Mutating a nanobody against an archaeal DUF192 protein

The target was a DUF192 domain-containing protein from Archaea.

Target sequence: MIQNKTKNKILTDESKLLSNPWEQSKGLMFSKKKGDYGLIFDFGKERQVSLHMFFVFYSIDVLFLDSNKKVVDMKQGFKPFTTYTAKKRVKYVLELPNKVISLTNTSLGDLISIK

Starting nanobody, numbered sequentially rather than by an antibody scheme: QVQLAESGGGLVQAGGSLRLSCAASGRTSSLRVMGWFRQAPGKERDFVAGILVSSGSTYYADSVKGRFTITRDNYKNTLYLQMDSLKPEDTAVYYCKGISGGRLFDEKDMVWGQGTLVTVSS

Structure prediction before any mutation:
Amino acid sequence: MIQNKTKNKILTDESKLLSNPWEQSKGLMFSKKKGDYGLIFDFGKERQVSLHMFFVFYSIDVLFLDSNKKVVDMKQGFKPFTTYTAKKRVKYVLELPNKVISLTNTSLGDLISIK
Amino acid sequence: QVQLAESGGGLVQAGGSLRLSCAASGRTSSLRVMGWFRQAPGKERDFVAGILVSSGSTYYADSVKGRFTITRDNYKNTLYLQMDSLKPEDTAVYYCKGISGGRLFDEKDMVWGQGTLVTVSS
Repeated sequence: MIQNKTKNKILTDESKLLSNPWEQSKGLMFSKKKGDYGLIFDFGKERQVSLHMFFVFYSIDVLFLDSNKKVVDMKQGFKPFTTYTAKKRVKYVLELPNKVISLTNTSLGDLISIK
Repeated sequence: QVQLAESGGGLVQAGGSLRLSCAASGRTSSLRVMGWFRQAPGKERDFVAGILVSSGSTYYADSVKGRFTITRDNYKNTLYLQMDSLKPEDTAVYYCKGISGGRLFDEKDMVWGQGTLVTVSS
């Protein structure tokens, strides 16, 4: 479960922590859209990160979190075959179903809980 | 670490064909995904076709399906776009793009070519 603690909203009920580089390399590539499922990338330390959507065939929302799980950047409606570079160094990336950020009123500075 | 150079653009009549090339140099073994993008005057850069280096899997924008074919020569490290049945709306600067690494990568591991102009006259 991924939750916005600041807004007291559930972002997704189901989630998967991608714990190894192979899983992180593939992510959502060639996957089917899931309505209540989030991917969690944990880098172990804050770093610069960019994402690509090659062979991800649906739009998603993305949250970028610092070491305290505070939202420091967001990408809403991240389209297939595009790229995005996080504006801050981050420890976590959350890939969420499209429109989850707007539906939960998630904002920069919000605290996220991952259970 | 990877450099990309496009060639093969030019002027062609509607219904004609062109073949674009994108030569990759440098640390080409690190490339994981490549693609063609195009930018028409006054518009944003749009996806045309992509290829996964490891499997050779391809995907096409709806507007070019059945007319364009993306291929890659792994020996020459060259990406191709065969463009058939060209239409005036295909007029654009065509760009090659490559990314080293997985879905999450360092920005420096993304590279664009310089672009090659394709003009399709009616």

All structures and binding outcomes here were predicted by computation, and none was measured in an assay.

The first mutation, D106E in the binder's CDR3 loop, was predicted to be neutral for binding. The aspartate had only grazed target R47, Q48 and S50, whereas the longer glutamate formed a salt bridge with R47. That charge pair brought no clear benefit, so the starting design remained the baseline, the best design so far and the parent of the next mutant.

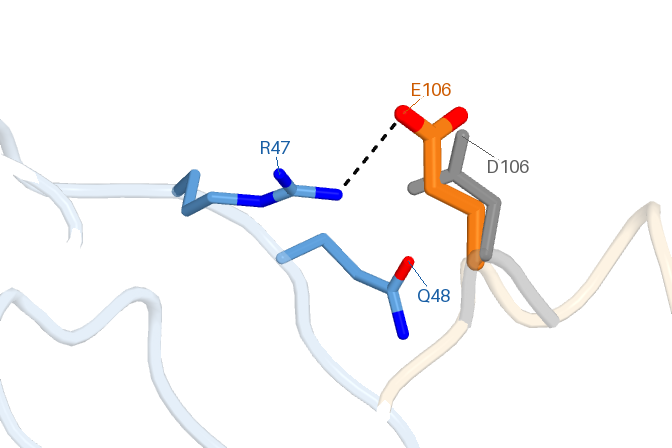
D106E beside target R47 and Q48, with the old side chain in gray, the new one in orange and target residues in blue. Throughout, dashed lines are the polar contacts of just the one model drawn; the discussion ignores those that don't recur across predictions.

With L104V, also in CDR3, predicted binding went up. Leucine had rested against target F41, F43, V49 and V93. Valine kept both phenylalanines and exchanged the other two contacts for target L51. The shorter branched side chain may have settled more easily into this hydrophobic patch, at least in this version of the loop. This mutant became the baseline.

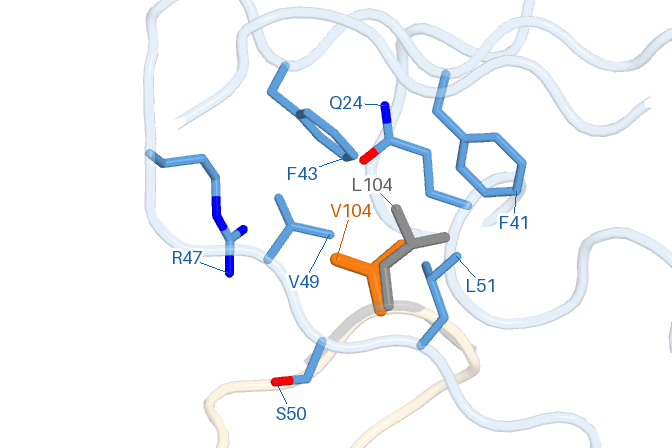
L104V among target F41, F43, V49 and L51.

Modelled binding by the R32N mutant surpassed that of the baseline. Arginine at this CDR1 position had found no steady partner, while asparagine hydrogen-bonded to target H52. A short, neutral amide probably suited that histidine better than a long, flexible cation did. R32N was carried forward alongside L104V.

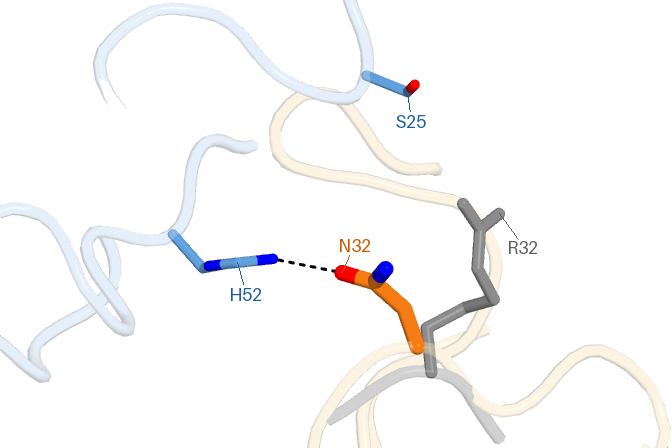
R32N near target S25 and H52.

R103Q, in CDR3, was computed to be unfavorable for binding. Arginine had lain against target S25, K26, M29 and V56 and formed a salt bridge with E95. Glutamine preserved the hydrogen bonds to the target backbone at S25 and H52 and added one at L28, but it packed against G27 instead and met E95 with only a hydrogen bond. The lost charge pair and packing plausibly outweighed the gains, and the mutant was set aside.

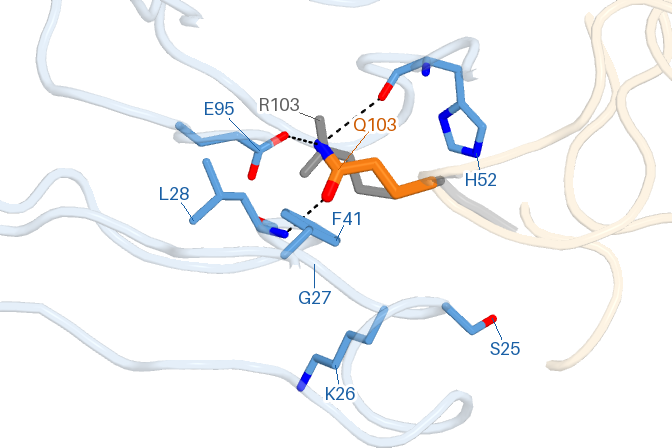
R103Q with target S25, K26, G27, L28, H52 and E95.

When D106E was tried on the updated baseline, predicted binding stayed put. This time the aspartate already had a salt bridge with target R47, and it was the glutamate that merely brushed R47, Q48 and S50. The bridge had now been gained once and lost once with little effect, suggesting that it contributed little. The binder kept D106.

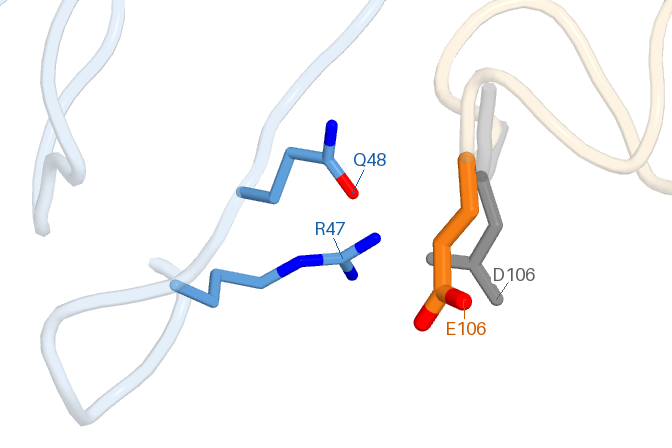
D106E next to target R47 and Q48.

Predicted binding by the mutant combining L52Y in CDR2 with R103Q and V104L in CDR3 exceeded that of the baseline. Tyrosine covered the same target residues as the leucine it replaced, M29, F30 and F55, perhaps fitting the two phenylalanines better with its ring. Glutamine again traded the salt bridge with target E95 for a hydrogen bond and bonded to the L28 backbone, and it now leaned on H52 in place of arginine's packing partners. The restored binder L104 touched target V49 and V93 as well as F41, F43 and L51.

Elsewhere, binder F105 lost contact with target T83, and binder D106 lost its bridge to target R47. Tyrosine is a tempting explanation for the gain, since the single mutants had favored arginine at 103 and valine at 104. However, L52Y was never tested alone, and the adjacent CDR3 residues could have helped each other. All three mutations entered the baseline.

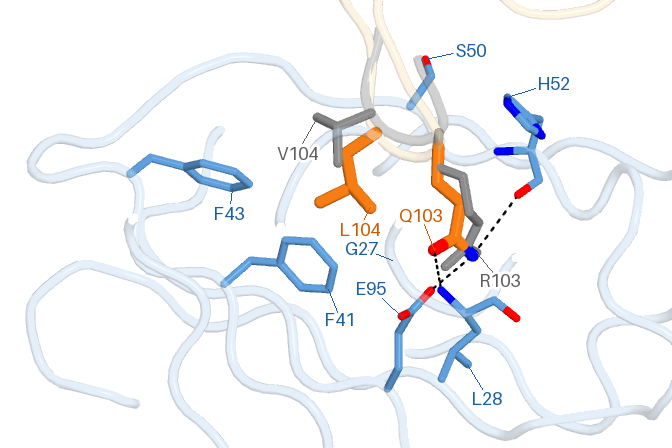
R103Q and V104L with target L28, F41, F43, H52 and E95.

Y52R was predicted to be strongly unfavorable for binding. Arginine still reached target M29, F30 and F55, so the contact partners alone did not explain the drop. A likely cause was chemical mismatch: a charged group is costly to pull out of water, and these nonpolar side chains offered no countercharge. The binder kept Y52.

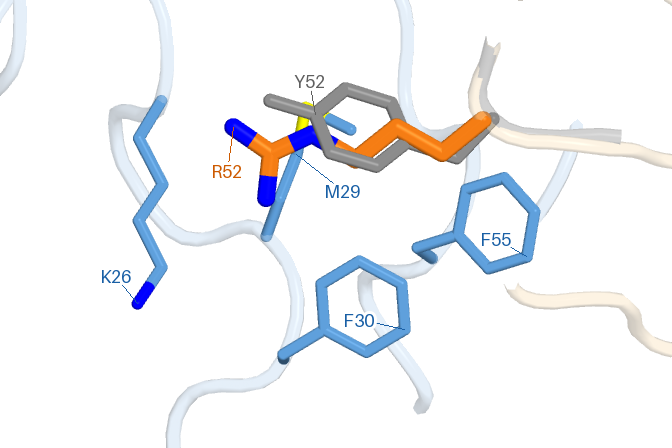
Y52R near target K26, M29, F30 and F55.

With G101Y in CDR3, computed binding fell sharply. The glycine backbone had hydrogen-bonded to target S25, which tyrosine scarcely reached. Binder N32 and V33 also lost their hold on target H52, and binder S57 left target F30, although binder F105 regained target T83. Such scattered changes suggested that the bulky ring disturbed how several loops sat. Glycine was retained.

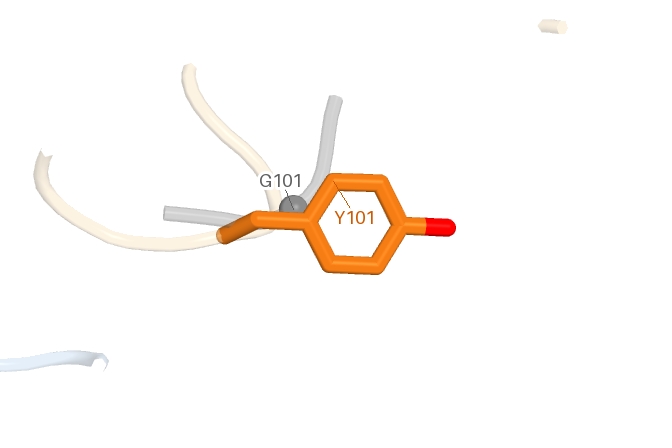
G101Y, with no target residue near enough to be drawn.

Predicted binding by the G102Y mutant trailed far behind that of the baseline. This CDR3 glycine had made a backbone hydrogen bond to target H52. The tyrosine could not be placed reliably, so its contacts were unknown. The loop may have needed glycine's small size or unusual backbone freedom here, and the baseline was left unchanged.

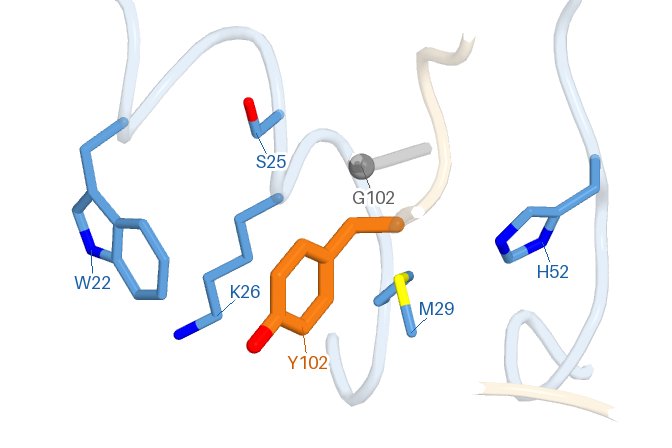
G102Y with target W22, S25, K26, M29 and H52.

Together, N32L, Y52K and L104V were modelled as highly unfavorable for binding. Leucine at 32 could not supply the hydrogen bond to target H52 and only skimmed S25. Lysine at 52 kept target F30 but lost M29 and F55, while valine at 104 gave up target V49 and V93. The binder also shifted: its V33 moved from target H52 and F54 toward F30, and its framework F37 picked up target F55 and F81. Removing a polar partner and putting charge on a nonpolar patch were both plausible causes, but their effects could not be separated. None of the three was kept.

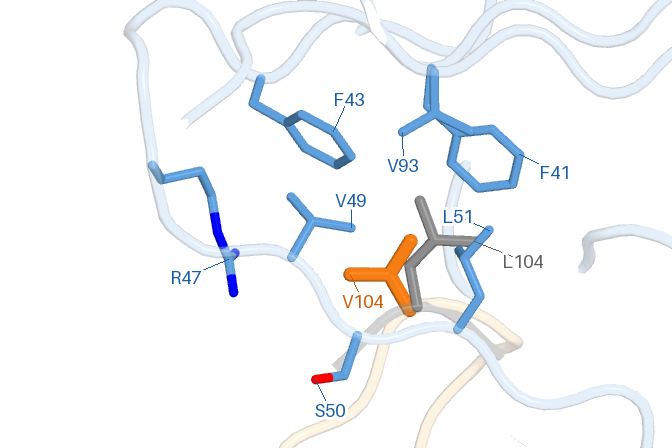
L104V, from the triple mutant, among target F41, F43, V49, L51 and V93.

For Q103G, predicted binding dropped steeply. Glutamine had tied CDR3 to the target backbone at S25, L28 and H52 and had hydrogen-bonded to E95. The glycine model was too uncertain to interpret, though removing the side chain presumably both broke part of that network and loosened the loop. Binder Q103 stayed.

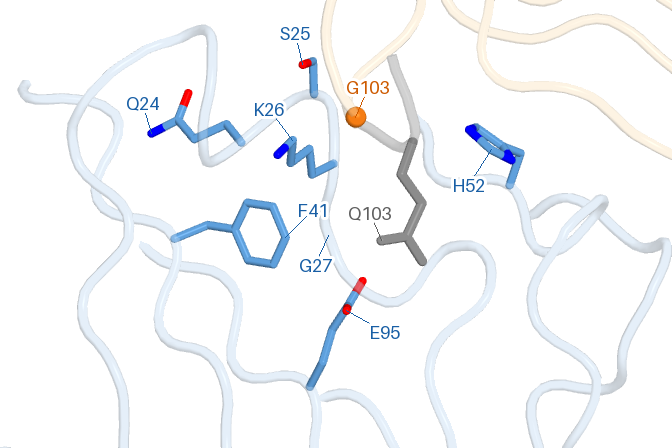
Q103G near target S25, G27, H52 and E95.

Computed binding by the E107D mutant resembled that of the baseline. The CDR3 glutamate had rested on target T85, and the shorter aspartate made only glancing contact with Q48, S50 and T85. That packing therefore seemed to matter little. With no gain to carry forward, the binder kept E107.

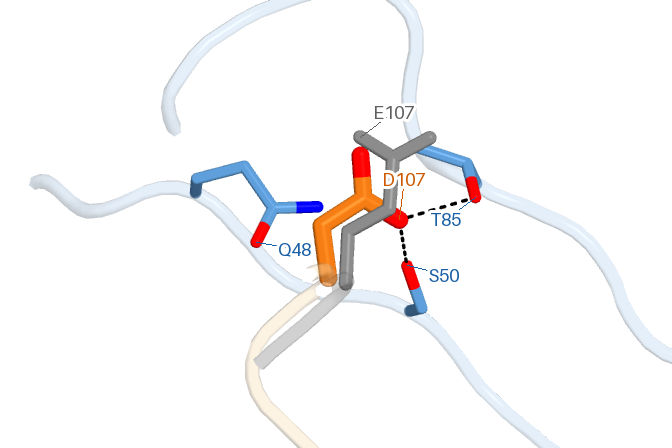
E107D beside target Q48, S50 and T85.

S57Y, in CDR2, was neutral for predicted binding. Serine had touched target F30, and tyrosine reached both F30 and F55. Binder Y52 already covered those rings, which may be why more aromatic contact added nothing evident. The baseline did not change.

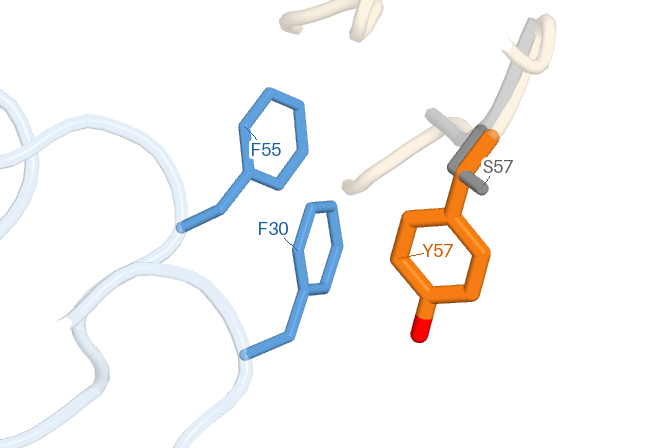
S57Y with target F30 and F55.

With Y59L, also in CDR2, modelled binding went down by a wide margin. Tyrosine had spanned target F55, F57 and F81, while leucine held F55 and F81 but missed F57. A new contact between binder Q103 and target M29 did not compensate. Being hydrophobic was apparently not enough, as this phenylalanine cluster seemed to favor the reach and flat face of a ring. The binder retained Y59.

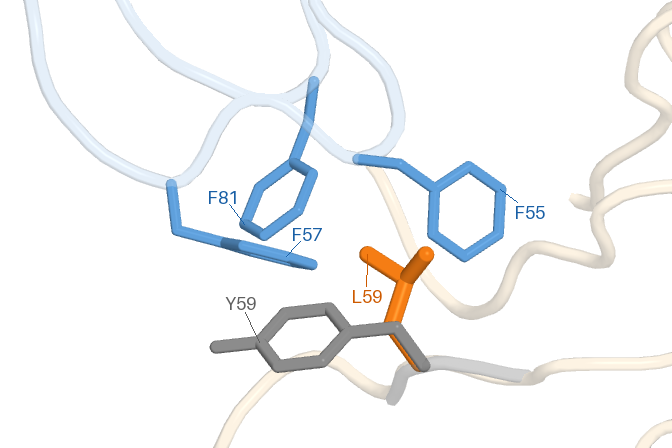
Y59L against target F55, F57 and F81.

Binding by the L104F mutant was predicted to fall short of the baseline. Phenylalanine met the same target residues as leucine: F41, F43, V49, L51 and V93. Nearby, binder Q103 stopped packing against target H52, while binder F105 and D106 recovered their contacts with target T83 and R47, respectively. The larger ring may have crowded the site and nudged the loop, so leucine was kept.

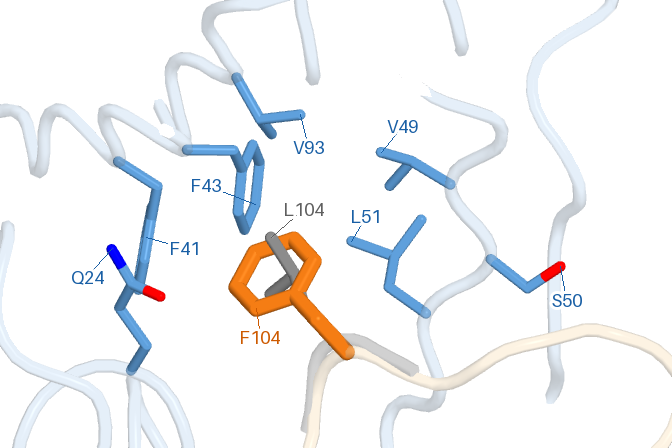
L104F among target F41, F43, V49, L51 and V93.

The CDR3 combination of G101R, G102Y and F105Y was computed to be very unfavorable for binding. In the baseline, these positions made backbone hydrogen bonds to target S25, H52 and S50, respectively, and the phenylalanine lay across target S50, L51 and H52. No dependable arrangement emerged for any of the replacements. G102Y had been very damaging alone and could have sufficed here, so the result said little about the other two mutations. All three were dropped.

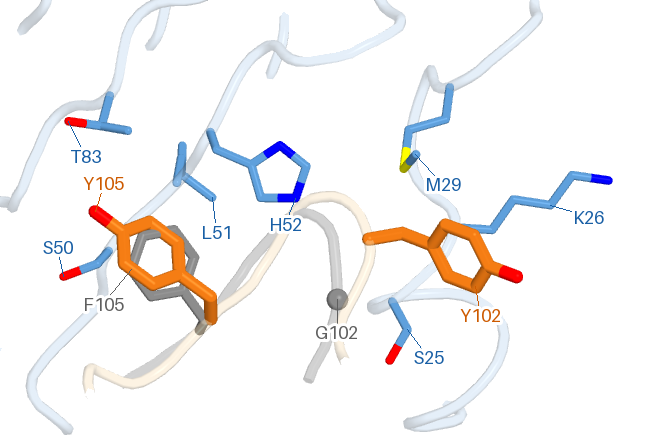
F105Y and G102Y with target S25, S50, L51, H52 and T83.

With S57M, predicted binding held steady. Methionine touched target F30, just as serine had. Small polar, aromatic and flexible nonpolar side chains had now fared alike here, pointing to a tolerant position. Serine remained in the baseline.

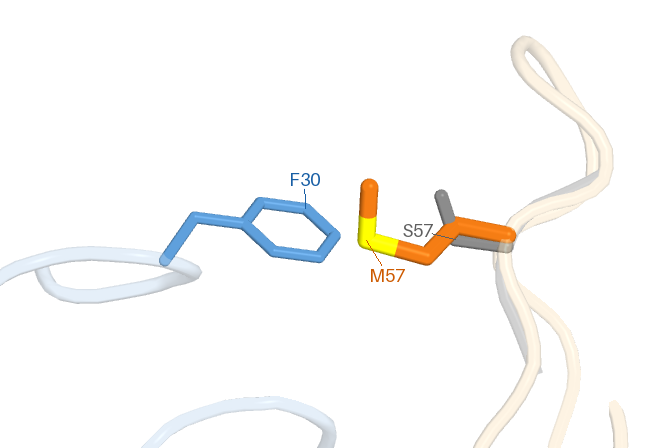
S57M beside target F30.

Modelled binding by the I99L mutant lagged far behind that of the baseline. This CDR3 isoleucine had nestled against target H52 and F54, but the leucine's placement was too uncertain for contacts to explain the loss. The two residues are isomers that differ in where they branch, so shape may have mattered more than hydrophobicity. Isoleucine was kept.

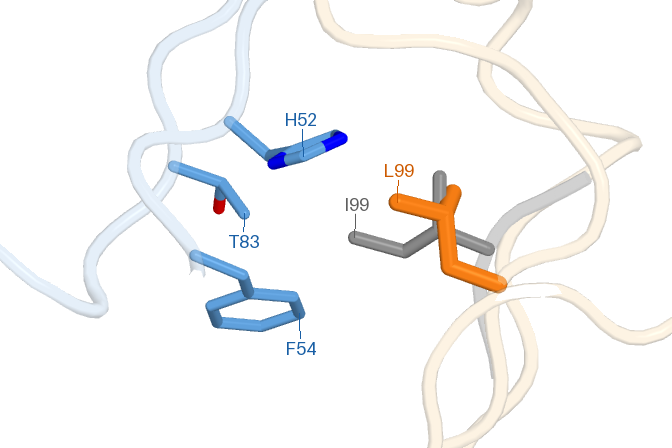
I99L near target H52, F54 and T83.

The best design overall was the baseline established by the L52Y, R103Q and V104L mutant. Because position 104 had returned to leucine, it differed from the start only by R32N, L52Y and R103Q. It was predicted to bind far better than the starting nanobody, and its interface was modelled with confidence.

Final sequence: QVQLAESGGGLVQAGGSLRLSCAASGRTSSLNVMGWFRQAPGKERDFVAGIYVSSGSTYYADSVKGRFTITRDNYKNTLYLQMDSLKPEDTAVYYCKGISGGQLFDEKDMVWGQGTLVTVSS

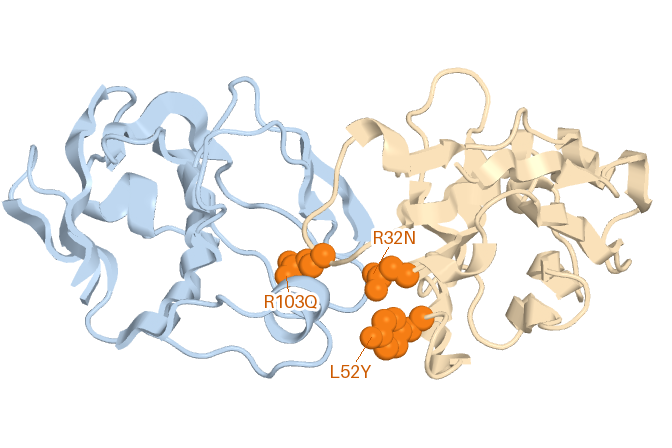
The final complex, with the target in pale blue, the binder in pale orange and the side chains changed by R32N, L52Y and R103Q as orange spheres.

Taken together, the predictions favored a binder whose CDR3 residues 101 to 105 made backbone hydrogen bonds with target S25, S50 and H52. That arrangement did best with glycines at 101 and 102, supported by isoleucine at 99 and by asparagine at 32 bonding to target H52. Position 103 called for a long polar side chain reaching target E95: arginine won the direct comparison, although glutamine served in the best combination. Position 104 suited an aliphatic residue against target F41 and F43, with valine ahead as a single mutation and leucine present in the best design. In CDR2, the favored design set tyrosines at 52 and 59 against the target's nonpolar M29, F30, F55, F57 and F81.

The predictions argued against positive charge at binder position 52, bulk at 101 or 102, glycine at 103, phenylalanine at 104, and leucine at 59 or 99. The mutations tried at binder positions 57, 106 and 107 made little difference to predicted binding, even when they added a contact.